Biochemist: The target is the nitrite reductase small subunit NirD from Shewanella.

Target sequence: MNWTQVCEKEALPEGAGVAAWLGSRPVAIFNLGRRGLYALDNRCPATGVSLLARGQVCEFAGELYVCSPLYKQHFHLTTGECLEDTELNAIPIAVKADAAGVWLAGEGA

Starting minibinder sequence: GLSDEELVDLLAEKLKKFKLEDPETVSIIIYGLLIDQGVISKDIFKKVVSRFVKENGGFDEEEILKIFDLYPFINVNN

Predicted starting complex, target first:
Amino acid sequence: MNWTQVCEKEALPEGAGVAAWLGSRPVAIFNLGRRGLYALDNRCPATGVSLLARGQVCEFAGELYVCSPLYKQHFHLTTGECLEDTELNAIPIAVKADAAGVWLAGEGA
Amino acid sequence: GLSDEELVDLLAEKLKKFKLEDPETVSIIIYGLLIDQGVISKDIFKKVVSRFVKENGGFDEEEILKIFDLYPFINVNN
């Protein structure tokens, strides 16, 4: 598994999504403090537009989701599964942080 | 790549497929379309917003523009 450093930890304020480039691929990163660090491909499957980082994180039945800004579908932060439509799945991307920074799994180009 | 004028034209055309009724949604879609082109530019964002507001009255251009600065994009090309 290849890891690409995409930003410093300080670029990820708690509670809001931030978009970052993994090569040419825009990725939404969600720093939720003690609740964890998550990443999804930034493209919303319902709209075809790169906007998931601007969604609001919420909790449903003990699981964490992002609510898409335009059509309000909920995508699971770990699995990418959509609550409203099993055919609309976001793409989860492995993310980690360490002393050197924040890393996404995958090739940067 | 596309020139700035070509990019503004492209984004203005792509916006027509969305029914956009409030400033936040307008800003989110335009910003997302810029991300999809691999370019984050406040100048281009403003030009697209200005064209949208001219064509679709009832919007406050300044309100739409404020949202660009609220969601920084890391490692962007401009």

Structural biologist: Every structure and outcome here is computed, and none is measured.

Biochemist: I'm curious whether p.Ser27Gln in the binder leaves the target bound more firmly than the starting design does.

Structural biologist: No, less firmly, as predicted. Ser27, in helix 2, only grazes the target's Arg54, whereas glutamine hydrogen-bonds to it. That added bond doesn't explain the decline, and the starting design remains our baseline.

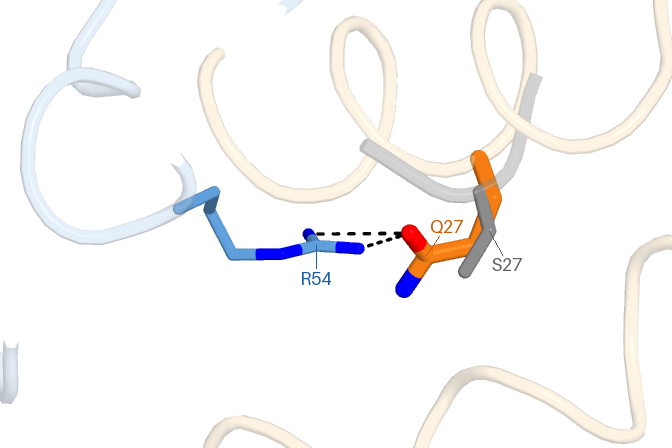
Binder replacement p.Ser27Gln beside target Arg54, with the old side chain gray, the new one orange and target residues blue. Only one of the repeated predictions is pictured each time, with dashes for its possible hydrogen bonds; the description keeps to bonds found in a majority of the models.

Biochemist: Will p.Asp36Ser let the binder engage the target more strongly?

Structural biologist: No, less strongly in the model, so we keep aspartate. Both side chains hydrogen-bond from helix 2 to the backbone of target Ser50. Serine's shorter reach may matter, but the contacts leave the cause open.

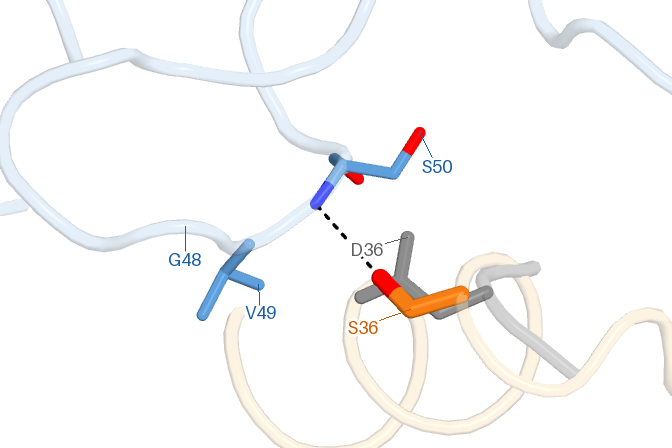
Binder replacement p.Asp36Ser beside target Gly48, Val49 and Ser50.

Biochemist: Is p.Tyr71Ile likely to harm binding?

Structural biologist: No, it's predicted to be neutral, and the baseline stands. Either side chain at this binder loop position rests against target Arg54, suggesting that a ring isn't essential. Binder Asn75 also gains a hydrogen bond to the backbone of target Trp21, without net benefit.

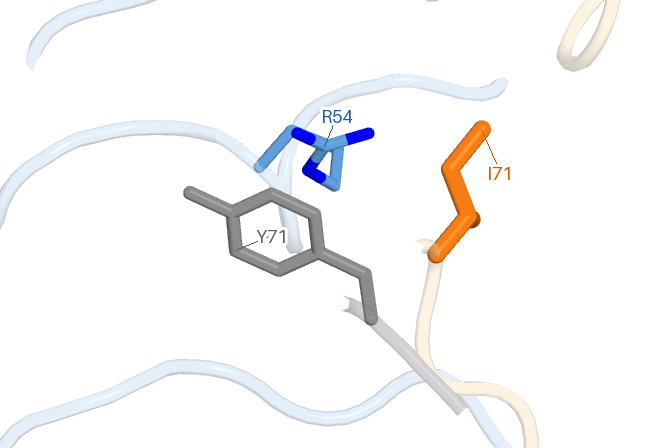
Binder replacement p.Tyr71Ile beside target Arg54.

Biochemist: Is binding gained or reduced with p.Lys19Pro?

Structural biologist: Gained, by prediction, and this becomes the baseline. Lys19, in a binder loop, has no lasting contact, while proline lies against the target's own Tyr71. Its compact ring probably suits that aromatic surface and may also stiffen the loop.

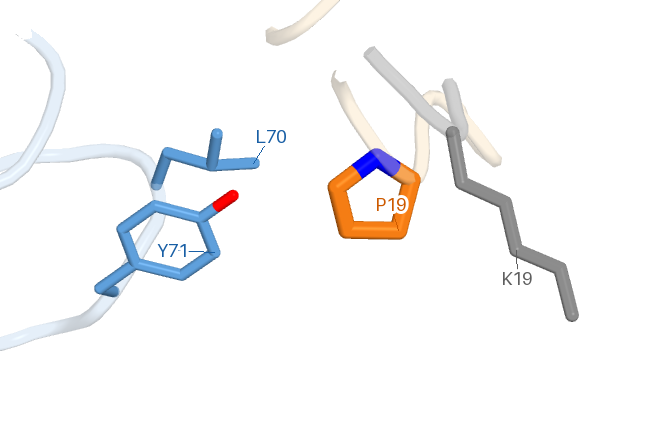
Binder replacement p.Lys19Pro beside target Leu70 and Tyr71.

Biochemist: Does p.Phe18Leu + p.Ile40Met + p.Ile74Trp hold the target more firmly than that baseline?

Structural biologist: No, far less firmly in the prediction, so we drop it. All three sit in loops. Phe18 covers target Thr47, Val49 and Leu70, but leucine merely brushes Leu70. Methionine loses Ile40's faint touch on target Trp21. Ile74 nestles against target Cys7, Val18 and Ala20 and shares a backbone hydrogen bond with Ala19; tryptophan lies against Arg54 instead.

Binder Val76 now meets target Cys7, Ala11 and Val18, and binder Ile28 loses target Leu51. The interface seems rearranged, though no single replacement can be blamed.

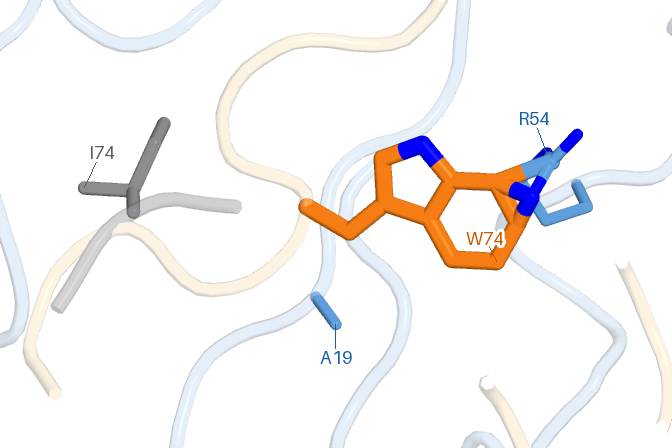
Binder replacement p.Ile74Trp with target Ala19 and Arg54, the old binder superimposed on the new pose.

Biochemist: Will p.Ile29Phe strengthen engagement?

Structural biologist: Yes, the model favors it, and we carry it forward. From helix 2, isoleucine reaches only target Leu70, while phenylalanine spans Thr47, Val49, Leu51 and Leu70. Binder Leu20 also settles against Leu70. The broad ring plausibly fills out this largely nonpolar patch.

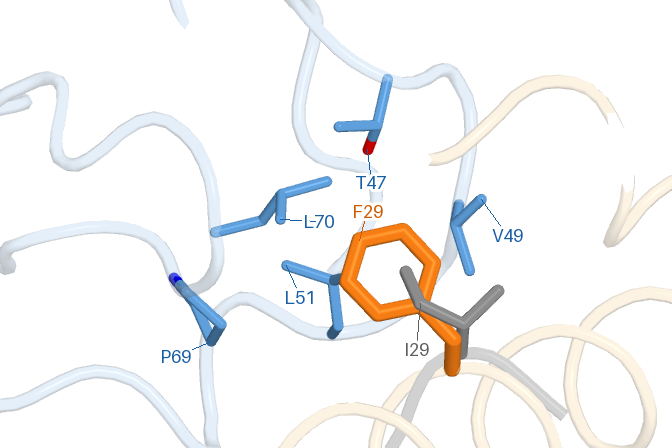
Binder replacement p.Ile29Phe among target Thr47, Val49, Leu51, Pro69 and Leu70.

Biochemist: Is p.Ile28Met + p.Gly32Val + p.Asp36Tyr likely to be harmful?

Structural biologist: Yes, predicted binding suffers badly, and we discard it. In the baseline's helix 2, Ile28 contacts target Leu51, Arg54 and Pro69, Gly32 skims Val49 and Ser50, and Asp36 bonds to Ser50. The variant has no reliable placement, so its contacts are unknown. Added bulk might crowd this face of the helix.

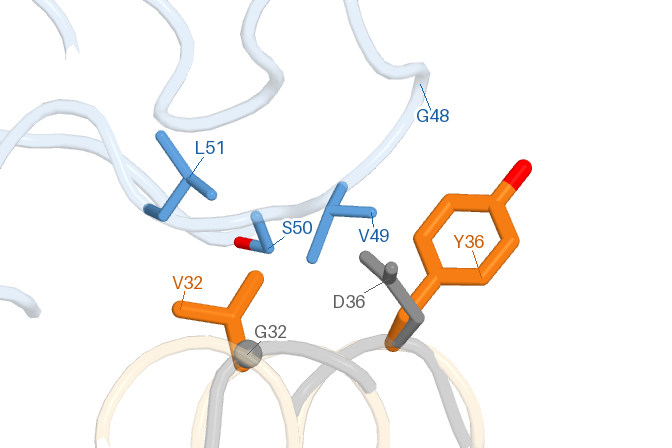
Binder replacements p.Asp36Tyr and p.Gly32Val, overlaid on the earlier pose, with target Gly48, Val49, Ser50 and Leu51.

Biochemist: Do we gain or lose binding with p.Phe18Asp?

Structural biologist: We're predicted to lose a great deal, so phenylalanine stays. No trustworthy complex emerges. A small, charged side chain presumably cannot replace the ring's cover over target Thr47, Val49 and Leu70. The earlier leucine variant also fits a need for a large hydrophobic residue, though it carries other replacements.

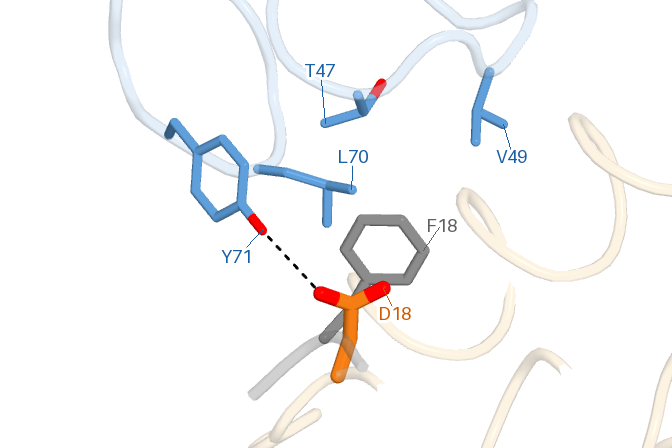
Binder replacement p.Phe18Asp with target Thr47, Val49, Leu70 and Tyr71.

Biochemist: I'd appreciate your insight on whether p.Val48Ala gives a firmer hold.

Structural biologist: No, the computed hold is just as firm, and the baseline is unchanged. Neither residue at this position in the binder's helix 3 keeps contact with the target, which probably explains the indifference.

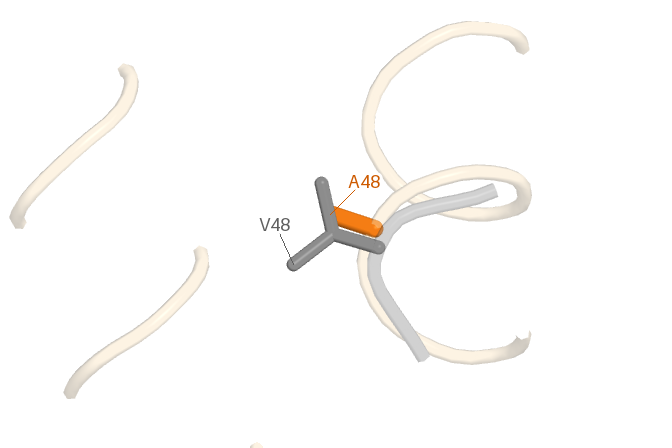
Binder replacement p.Val48Ala, with no target residue close enough to draw.

Biochemist: Will p.Asp36Gln engage the target more strongly?

Structural biologist: No, about as strongly by prediction, so we don't adopt it. Glutamine keeps aspartate's packing and backbone hydrogen bond at target Ser50, adds a bond to the Gly48 backbone and leans on Val49. A negative charge seems dispensable here, and extra contacts needn't bring an advantage.

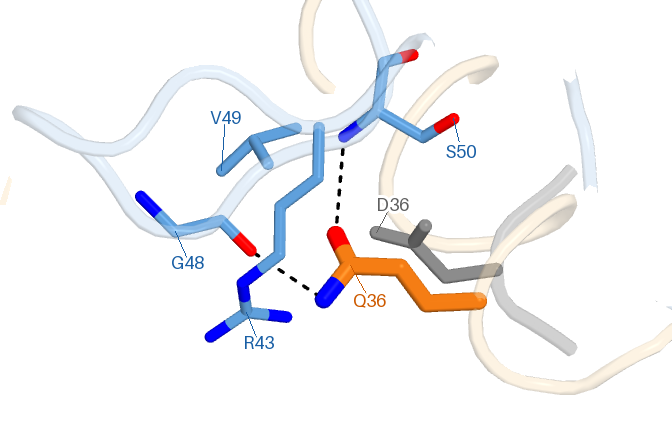
Binder replacement p.Asp36Gln with target Arg43, Gly48, Val49 and Ser50.

Biochemist: Should we expect harm from p.Ile28Ser + p.Gly32Lys + p.Asp36Glu?

Structural biologist: Yes, severe predicted harm, and we set it aside. The model cannot place this variant with any certainty. Serine may forfeit Ile28's packing against target Leu51, Arg54 and Pro69, and lysine may not fit where Gly32 approaches Val49 and Ser50. Neither effect is separable from changing Asp36, the partner of target Ser50.

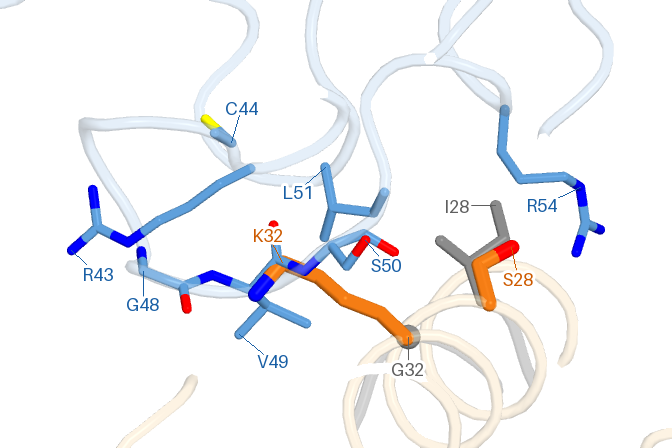
Binder replacements p.Ile28Ser and p.Gly32Lys, overlaid on the earlier pose, with target Arg43, Cys44, Gly48, Val49, Ser50, Leu51 and Arg54.

Biochemist: Is binding gained or reduced with p.Leu33Val + p.Tyr71Thr + p.Phe73Leu?

Structural biologist: Greatly reduced in the model, so the baseline stays. Position 33 in helix 2 still touches target Val49, and loop position 71 still touches Arg54. Nearby, Phe73 covers target Ala19, Ala20 and Trp21, but leucine misses Ala20.

Elsewhere, binder Phe18 loses target Val49 and Leu70, and Pro19 loses Leu70. Binder Leu20 gains target Tyr71, and Asp36 gains a hydrogen bond to Ser50. Three smaller side chains may together shift the binder's seating.

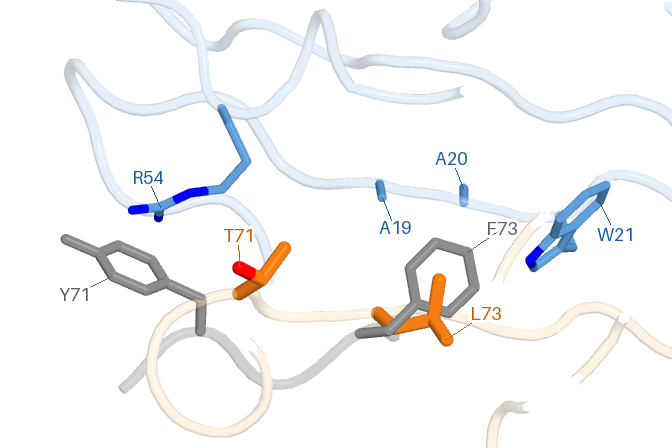
Binder replacements p.Phe73Leu and p.Tyr71Thr with target Ala19, Ala20, Trp21 and Arg54.

Biochemist: I wonder whether p.Pro19Phe leaves the target more firmly bound.

Structural biologist: No, far less firmly, as modelled, and we retain proline. It rests on target Leu70 and Tyr71, whereas phenylalanine yields no dependable binding arrangement. Since proline also outperforms lysine, its compactness or backbone restraint probably matters more than hydrophobicity alone.

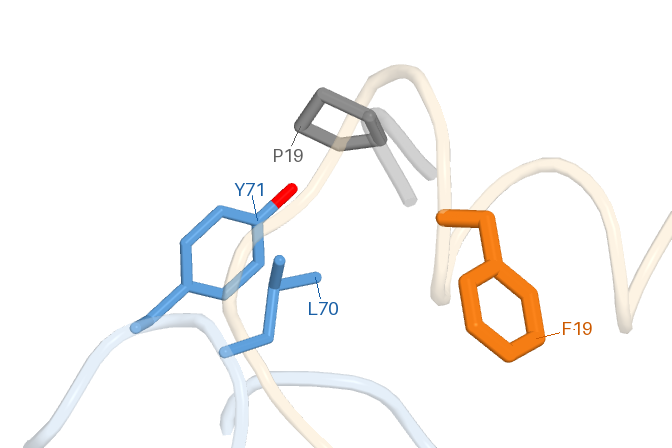
Binder replacement p.Pro19Phe, overlaid on the earlier pose, with target Leu70 and Tyr71.

Biochemist: Will p.Asp36Glu + p.Tyr71Phe + p.Val76Lys let the binder engage more strongly?

Structural biologist: Yes, more strongly by prediction, and all three enter the baseline. Glutamate gives up aspartate's hydrogen bond to the target's Ser50 backbone, but lies along Arg43, Val49 and Ser50 and forms a salt bridge with Arg43. Binder position 71 still meets target Arg54, loop position 76 still only grazes Trp21, and binder Asn75 gains contact with Ala20.

The salt bridge is a plausible contributor, combining reach with charge, but no variant isolates it. Glutamate also appears in the unfavorable variant with Ser28 and Lys32, so context matters.

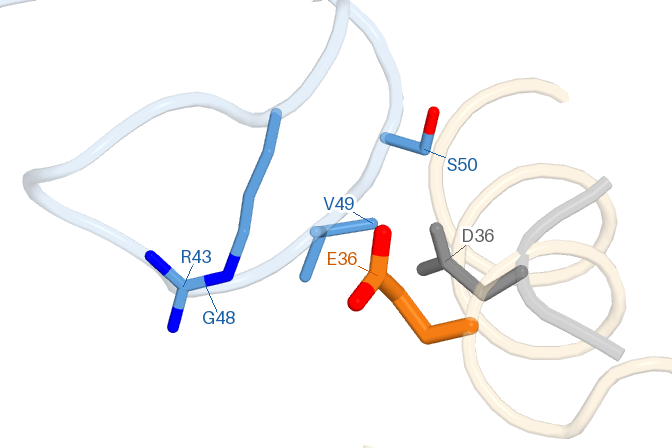
Binder replacement p.Asp36Glu with target Arg43, Gly48, Val49 and Ser50.

Biochemist: Is p.Thr25Leu likely to be harmful?

Structural biologist: Yes, very harmful in the prediction, so threonine stays. From helix 2, Thr25 sits against target Leu70; with leucine, the binder's placement becomes uncertain. The space may be too tight for a larger side chain, even beside a hydrophobic partner.

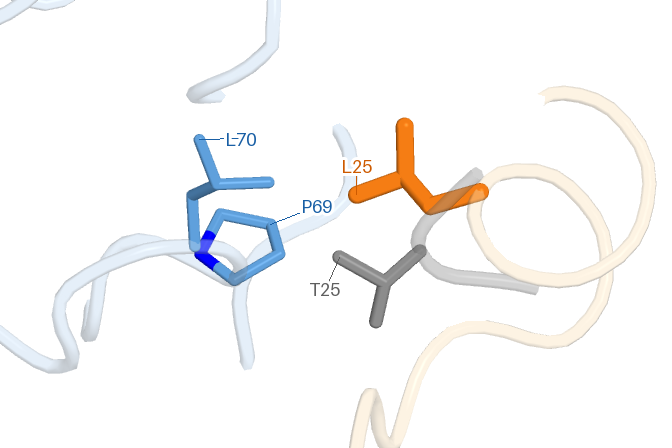
Binder replacement p.Thr25Leu beside target Pro69 and Leu70.

Biochemist: Is binding gained or reduced with p.Glu24Asp + p.Leu33Ile + p.Glu36His?

Structural biologist: Sharply reduced, as computed, and we keep none of them. In the baseline's helix 2, Glu24 and Glu36 form salt bridges with target Arg54 and Arg43 respectively, while Leu33 contacts Val49. The variant gives no credible complex to inspect. Shortening one acid and removing the other could weaken both bridges, and isoleucine's branching might contribute.

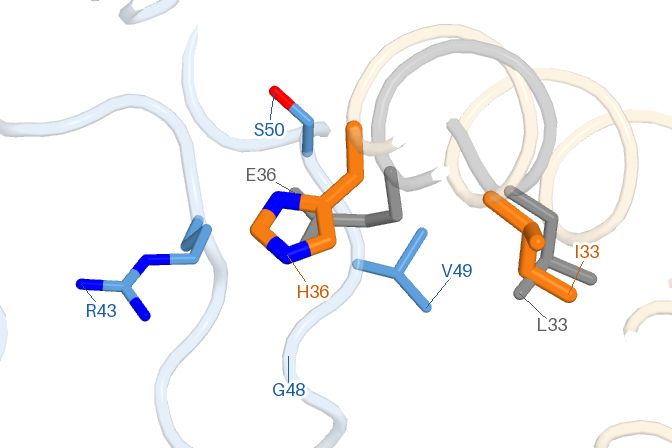
Binder replacements p.Glu36His and p.Leu33Ile with target Arg43, Gly48, Val49 and Ser50.

Biochemist: Which design comes out best overall?

Structural biologist: The one carrying p.Lys19Pro + p.Ile29Phe + p.Asp36Glu + p.Tyr71Phe + p.Val76Lys. Its predicted binding is far better than the starting design's, and its interface is confidently modelled.

Final sequence: GLSDEELVDLLAEKLKKFPLEDPETVSIFIYGLLIEQGVISKDIFKKVVSRFVKENGGFDEEEILKIFDLFPFINKNN

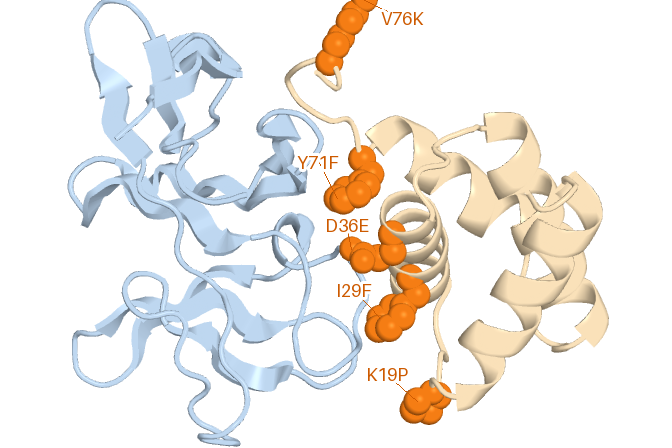
The whole final complex, with the target pale blue, the binder pale orange and side chains differing from the start as orange spheres.

Biochemist: What does this target want from a binder?

Structural biologist: The predictions favor closely fitted nonpolar cover around target Val49, Leu51, Leu70 and Tyr71. Single replacements support phenylalanine at binder positions 18 and 29, proline at 19 and a small residue such as threonine at 25. Leu20, Ile28 and Leu33 complete that patch.

At a second patch, binder Phe73 and Ile74 cover target Val18 through Trp21, with backbone hydrogen bonds from Ile74 and polar bonds from Asn75. Glutamates at 24 and 36 pair with target Arg54 and Arg43. None of these residues is tested alone, so their individual importance is less certain. Binder position 71 accepts aromatic or aliphatic packing against Arg54, and 48 tolerates alanine.

The predictions disfavor aspartate at binder position 18, bulk at 19 or 25, glutamine at 27 and serine at 36. Combinations that enlarge Gly32 or Ile74, or shrink Phe73, also fare poorly. An extra hydrogen bond alone is no assurance of better predicted binding.